Side-chain changes in a minibinder against sigma-70 region 2

A phenylalanine near the amino terminus marked the binding site on the target, sigma-70 region 2 from Hydrogenobacter hydrogenophilus. Around it lay a largely helical surface of mixed nonpolar and charged residues. All structures and effects on binding described here were computed, not measured.

Target sequence: MLSFSAIHRIATRVAIKYPEYIRDEIYSAAVEGIVIALRRYDPTKGASIETFALAYAKGYAQKEWERWKKPFLSLDYEYESKDGTFTLAELLGKEDPELASVEYSSLVEKLAKEENEKKLLELLQEGHGIKECAKALGKSRVWVWKKLKKIKKRSQVLI

Starting binder, 88 residues: MFEAIKEEIKAYLASALRSALEETGDTSISEEEIERLADEYAQEIVDVFRKEIEEEYRRTGSEEAVRRKMRRKAGAFALVFVHEVFSQ

Predicted starting complex, target first:
Amino acid sequence: MLSFSAIHRIATRVAIKYPEYIRDEIYSAAVEGIVIALRRYDPTKGASIETFALAYAKGYAQKEWERWKKPFLSLDYEYESKDGTFTLAELLGKEDPELASVEYSSLVEKLAKEENEKKLLELLQEGHGIKECAKALGKSRVWVWKKLKKIKKRSQVLI
Amino acid sequence: MFEAIKEEIKAYLASALRSALEETGDTSISEEEIERLADEYAQEIVDVFRKEIEEEYRRTGSEEAVRRKMRRKAGAFALVFVHEVFSQ
């Protein structure tokens, strides 16, 4: 068992390696990984509990970071499954592309709370990367990441 | 500021423990004990975060900014707390 102070130390050590605007989310992911490691730890396998927990913290932090690095999810983004690819529009039960497009527009309107956010989502929908979005909006890459963080949190309630 | 942060964390921890107990059908822990455990653990969390809380307040001048930052981690706090309670 690790004390909360030890868990905090390990999670902080991992999280400080990531950009400040996502650090709280990375920290929380690292803590989740540590708890899972505590449940699975086998002392007969030779690694210390701290070493084992650190490995899980790193893995969960990186997984969370990769979720935030991906372009903002659009209705057209294709996910892989064993049965091929599918889109968010298909998951929401829309088989008509025109209806799916209308729902996407409505979803974007609900997620964007100001003009810069709307323009950001439109640029992402067109396939632009984060650097291109920042340049087009006259903003820093850090600004773009902070906005995407807020927008993604809003979308998680919808999905 | 610290007391407000602690009380918000405590409420989240107590709520999470109640939910976990209900889900498992466990009635061995009274409401009084839930509140006591959540209070003790929330205090431990605030103590561990004291320097970070002070630094964030110094940087922002805003108690609400600090509370929001701690609130973003509340799920992780609850996960550890519930794990601690059930693992004895």

The binder met the target with its second and third helices. Helix 2 lay against the target's Phe4 and His8, while helix 3 ran from the target's Asp24 past Val31 to Leu38. Each variant was made from the best design so far, called the parent, and compared with it.

Introduced into the starting binder, p.Val48His with p.Lys69Glu was a large setback for predicted binding. Val48 in helix 2 had rested against the target's Phe4, Ser5 and His8, and Lys69 in helix 3 had formed a salt bridge with the target's Asp24. The variant could not be placed reliably on the target. A bulkier polar ring at 48 and an acid facing another acid at 69 were both plausible causes.

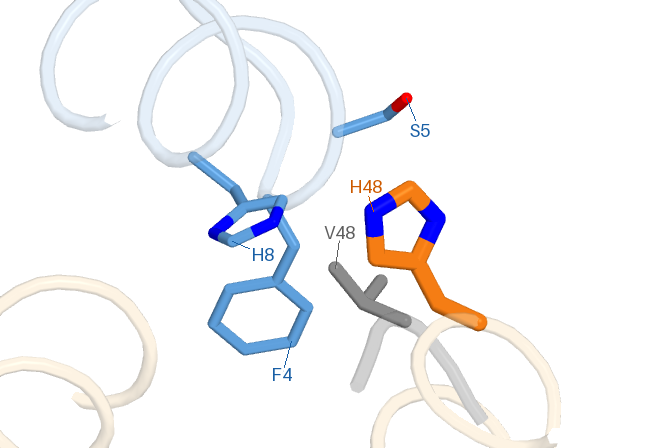
The p.Val48His change beside target Phe4, Ser5 and His8, with the old side chain gray, the new one orange and target residues blue. Dashes in these pictures mark polar contacts in a single prediction; a bond that most other predictions lack is treated as absent in the text.

With the parent as the baseline, p.Phe49Lys with p.His83Leu sharply lowered predicted affinity. Phe49 in helix 2 had touched the target's Phe4, His8 and Tyr27, and His83, late in helix 3, had lain against the target's Val35 and Leu38. No dependable complex emerged. Putting a charge among aromatic rings was probably costly, although the leucine may also have contributed.

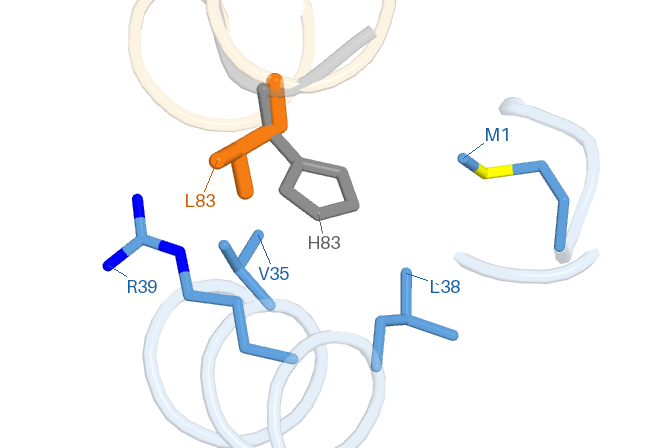
The p.His83Leu change near target Met1, Val35, Leu38 and Arg39, with the variant laid onto the parent's pose.

Carrying p.Arg72Asn and p.Ser87Tyr, the binder formed a weaker predicted interaction than the parent did. Arg72 in helix 3 had paired with the target's Asp24, though it also lay near the like charge of the target's Lys149. The shorter, neutral asparagine only grazed Asp24 and Ser28. At the helix's end, where Ser87 had made no lasting contact, tyrosine merely brushed the target's Met1 and Arg39. The lost salt bridge seemed the likelier cause.

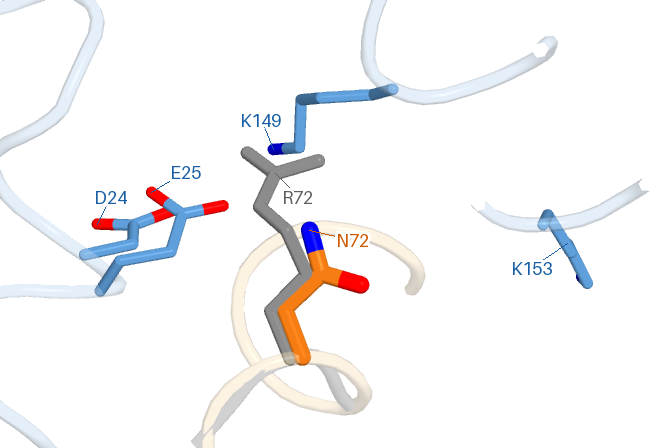
The p.Arg72Asn change with target Asp24, Glu25, Lys149 and Lys153.

The predicted outcome of p.Val48Ala with p.His83Val was a large loss of engagement, and the binder's position became uncertain. Both changes shortened side chains that had reached the target. Alanine offered less surface to the target's Phe4, Ser5 and His8, and valine may have fallen short of its Val35 and Leu38. Their separate effects could not be distinguished.

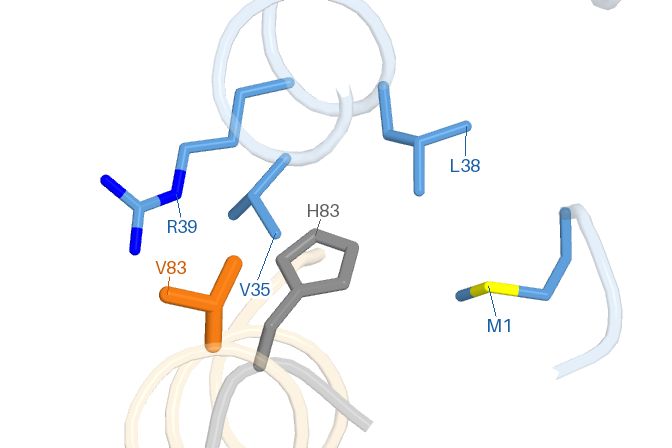
The p.His83Val change near target Met1, Val35, Leu38 and Arg39, with the variant laid onto the parent's pose.

Introduced together, p.Phe49His and p.Ala76Val were a severe setback for modelled binding, leaving no credible docked arrangement. Histidine kept a ring at binder position 49, but a smaller and more polar one. Ala76, in the middle of helix 3, had sat against the target's Ser28 and Val31, where a branched valine might not fit. Either change could have been responsible.

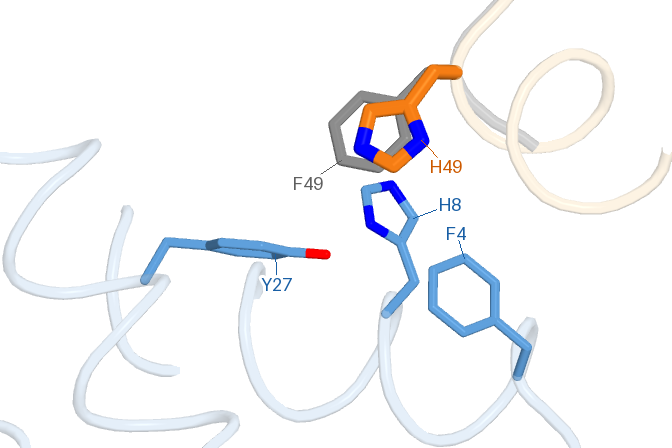
The p.Phe49His change with target Phe4, His8 and Tyr27.

Relative to the parent, p.Phe49Tyr greatly lowered predicted affinity. A single added hydroxyl was enough to leave the binder without a trustworthy position. The space bounded by the target's Phe4, His8 and Tyr27 presumably lacked either room or a hydrogen-bond partner for it. The failures with lysine and histidine were consistent with such a need for a closely fitting nonpolar ring.

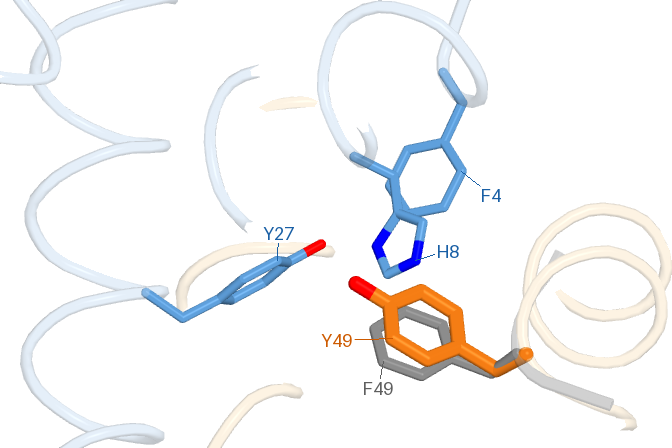
The p.Phe49Tyr change among target Phe4, His8 and Tyr27, with the variant laid onto the parent's pose.

With p.Val48Met and p.Arg72Thr, the binder's predicted interaction was far weaker than the parent's. Methionine put a long, flexible chain where compact valine had met the target's Phe4, while threonine could not form Arg72's salt bridge with the target's Asp24. Since the complex was not modelled with confidence, new contacts could not help to divide the blame.

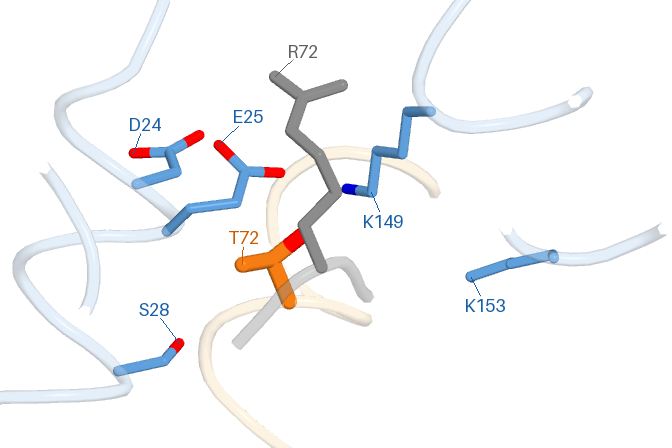
The p.Arg72Thr change with target Asp24, Glu25, Ser28, Lys149 and Lys153.

The computed outcome of p.Val48Met with p.Lys69Arg was a large loss, with no reliable placement on the target. Arginine preserved the positive charge facing the target's Asp24, so suspicion fell more on methionine, which may have crowded the target's Phe4, Ser5 and His8. This pair alone could not settle the matter.

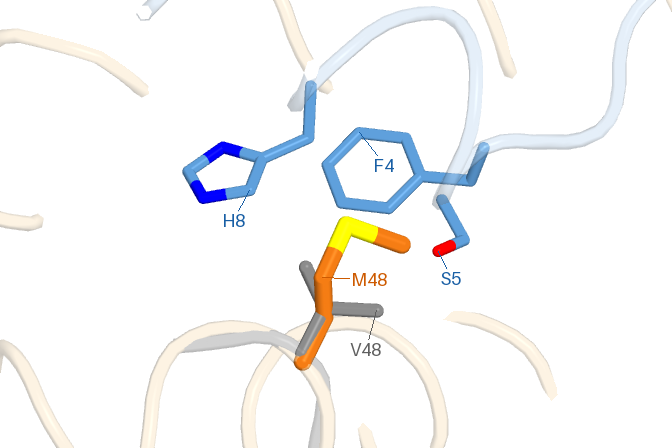
The p.Val48Met change beside target Phe4, Ser5 and His8, with the variant laid onto the parent's pose.

In this binder, p.Lys69Leu with p.Arg72Ala was a major setback for predicted binding. Both original side chains, about a turn apart on helix 3, had formed salt bridges with the target's Asp24, and neither replacement could do so. No convincing complex was obtained, which suggested that the binder's remaining Lys73 could not hold this acidic site by itself.

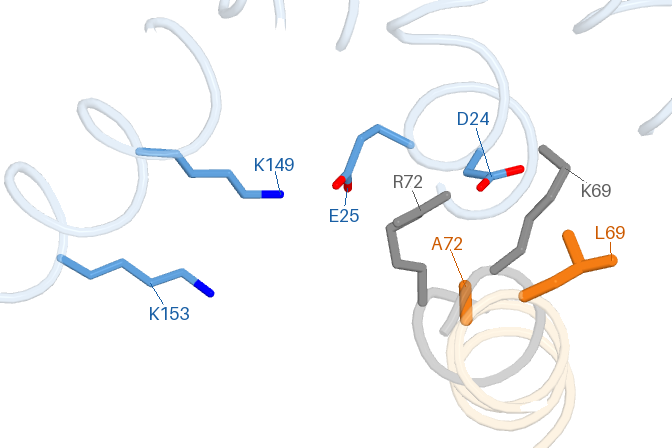
The p.Arg72Ala and p.Lys69Leu changes with target Asp24, Glu25, Lys149 and Lys153.

Against the parent, p.Val80Leu with p.His83Val steeply lowered predicted affinity, and the binding geometry was left unresolved. Val80 in helix 3 had contacted the target's Ile7. Leucine was equally nonpolar but longer, and may have held the helix away, while valine at 83 may have given up contact with the target's Val35 and Leu38. Neither change was tested alone.

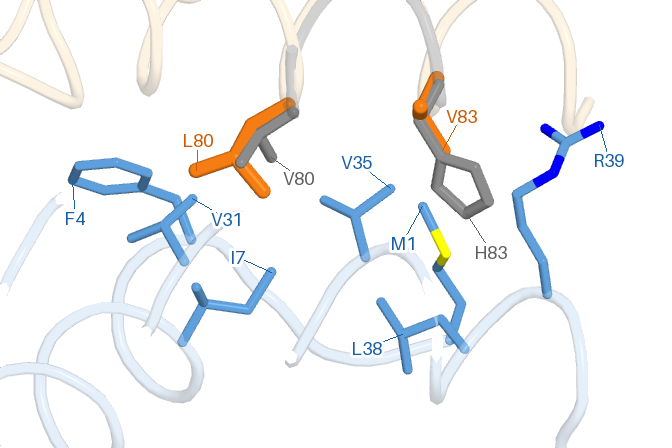
The p.Val80Leu and p.His83Val changes with target Met1, Phe4, Ile7, Val31, Val35, Leu38 and Arg39.

Carrying p.Glu54Leu, the binder formed a predicted interaction that roughly matched the parent's. Neither glutamate nor leucine at this helix 2 position kept in touch with the target, which probably explained why trading a charge for a nonpolar group mattered so little. The change was not retained.

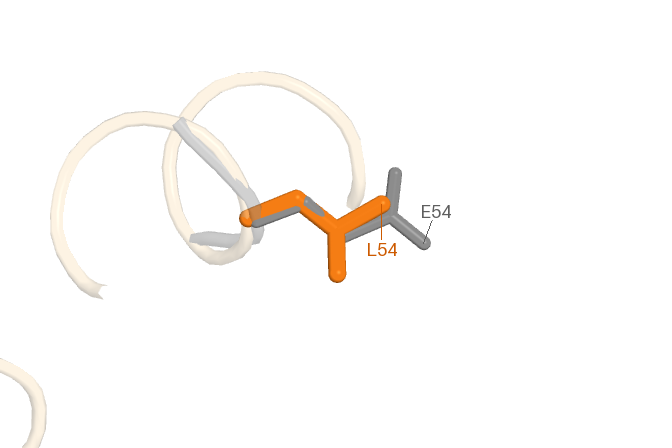
The p.Glu54Leu change, with the parent laid onto the variant's pose and no target residue near enough to be drawn.

The predicted outcome of p.Tyr41Ala for engagement of the target was a loss. Alanine in helix 2 still touched the target's Phe4, as tyrosine had, but other contacts shifted. The binder's Phe77 gained contact with the target's Ile7, His8 and Tyr27, whereas Phe49 lost Phe4 and Tyr27, and Lys69 lost its salt bridge with Asp24. The large ring at 41 appeared to help seat the interface as a whole.

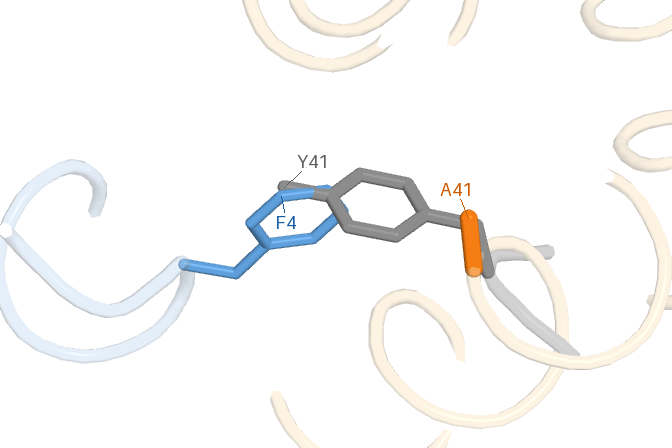
The p.Tyr41Ala change beside target Phe4.

Introduced alone, p.Ala76Tyr was a large setback for predicted binding. Alanine's methyl group had fitted against the target's Ser28 and Val31, and with tyrosine there the binder found no well-defined position. The helices probably approached too closely to admit a ring, an explanation that also suited the earlier variant containing valine at this position.

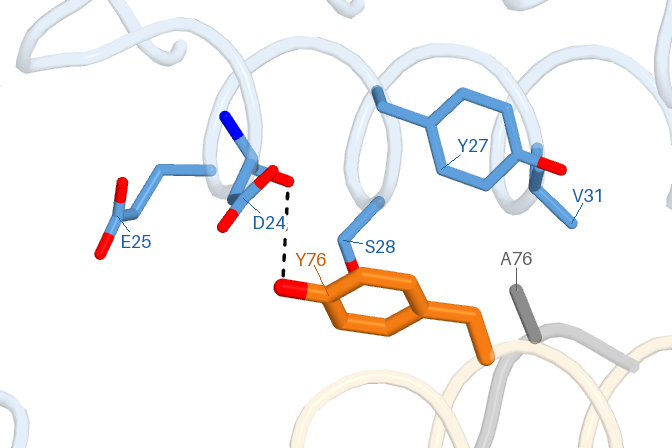
The p.Ala76Tyr change with target Asp24, Glu25, Tyr27, Ser28 and Val31.

With the parent as the baseline, p.Lys69Arg raised predicted affinity. Lysine had paired only with the target's Asp24, whereas arginine also formed a salt bridge with Glu20 in a target loop. The binder's Arg72 settled against Asp24 as well. Arginine's reach and broad charged tip likely let it span the acids, and its success here pointed to p.Val48Met as the trouble in their earlier pairing. This variant became the parent.

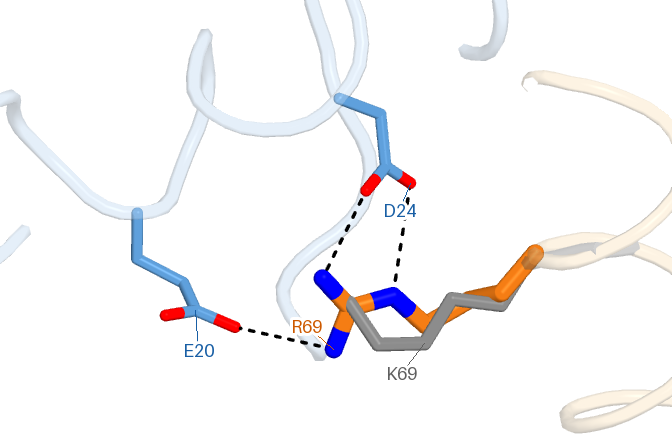
The p.Lys69Arg change with target Glu20 and Asp24, with the previous binder laid onto the new pose.

Carrying p.Glu44Ile and p.Arg69Tyr, the binder formed a weaker predicted interaction than its new parent. Isoleucine in helix 2 made fuller contact with the target's Phe4, which Glu44 had only skimmed in this parent. Tyrosine, however, lost the salt bridges to the target's Glu20 and Asp24, keeping just a glancing contact with the latter, and the binder's Lys73 no longer nestled against Asp24. The lost charge pairing probably outweighed any nonpolar gain.

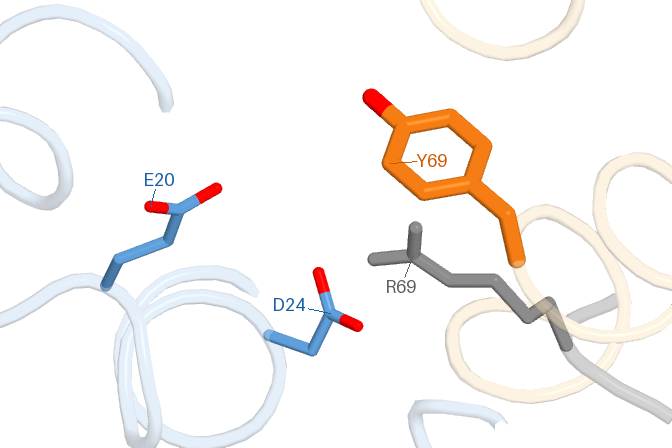
The p.Arg69Tyr change with target Glu20 and Asp24.

The predicted outcome of p.Tyr41Phe with p.Glu84Met was an improvement. Phenylalanine kept a ring against the target's Phe4. Near the end of helix 3, Glu84 had scarcely reached the target's Met1, whereas methionine lay against Ser3 and Phe4. The binder's Leu79 lost contact with the target's Val35. Added nonpolar cover around Phe4 was a plausible reason for the gain, though neither change could be credited alone. Both were carried forward, along with Arg69, in the new parent.

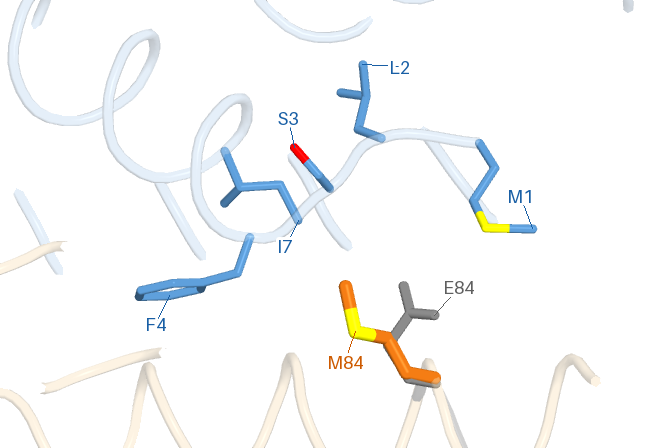
The p.Glu84Met change with target Met1, Leu2, Ser3, Phe4 and Ile7.

Introduced into this parent, p.Lys73Ile was a setback for predicted binding. Lys73 in helix 3 had lain along the target's Asp24 and Tyr27 while forming a salt bridge with Asp24. Isoleucine still touched Asp24 but lost both that bridge and the Tyr27 contact, and the binder's Arg69 parted from the target's Glu20. Lysine apparently served through both its long carbon chain and its charge.

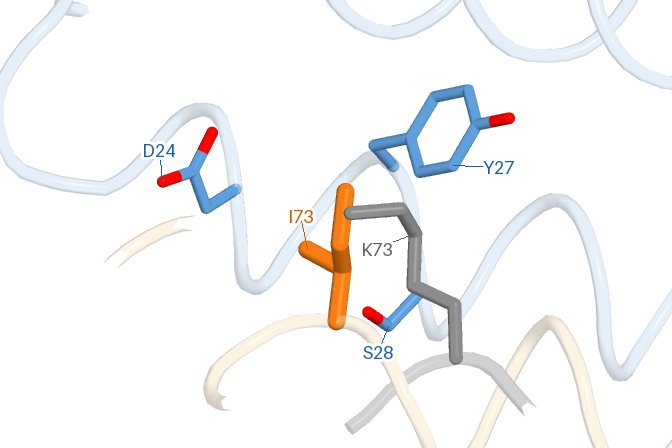
The p.Lys73Ile change with target Asp24, Tyr27 and Ser28.

The best design overall carried p.Tyr41Phe, p.Lys69Arg and p.Glu84Met. It was predicted to bind far better than the starting binder, and its interface was modelled with confidence.

Final binder: MFEAIKEEIKAYLASALRSALEETGDTSISEEEIERLADEFAQEIVDVFRKEIEEEYRRTGSEEAVRRRMRRKAGAFALVFVHMVFSQ

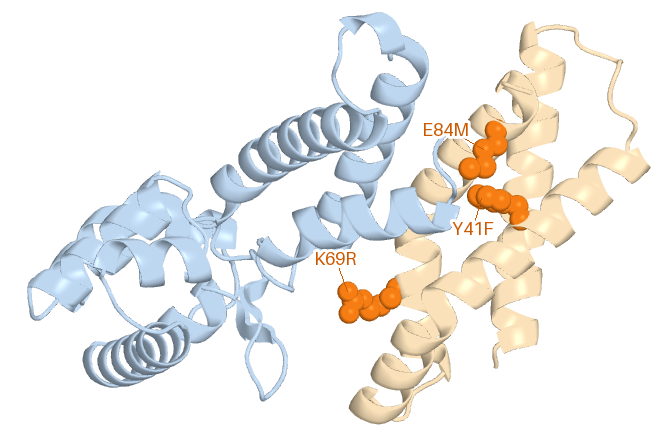
The whole final complex, with the target pale blue, the binder pale orange and side chains that differ from the start shown as orange spheres.

For this target, the predictions favored a close nonpolar enclosure of Phe4, supplied by the binder's Phe41, Ile45, Val48, Phe49, Phe77 and Met84. Position 41 did better with a ring than with alanine, and position 49 did not tolerate even an added hydroxyl. Valine remained preferred at 48, although it was never changed alone. Beside this cluster, the binder's Glu52 made a hydrogen bond with the target's His8.

The predictions also favored long, positively charged side chains facing the target's Asp24: arginine at binder position 69, where it could also reach Glu20, arginine at 72 and lysine at 73. Further along helix 3 they favored a small alanine at 76 against the target's Ser28 and Val31 and, on evidence from paired changes only, Val80 against Ile7 and His83 against Val35 and Leu38. The changes to avoid were polar groups at 49, bulk at 76 and loss of positive charge opposite Asp24.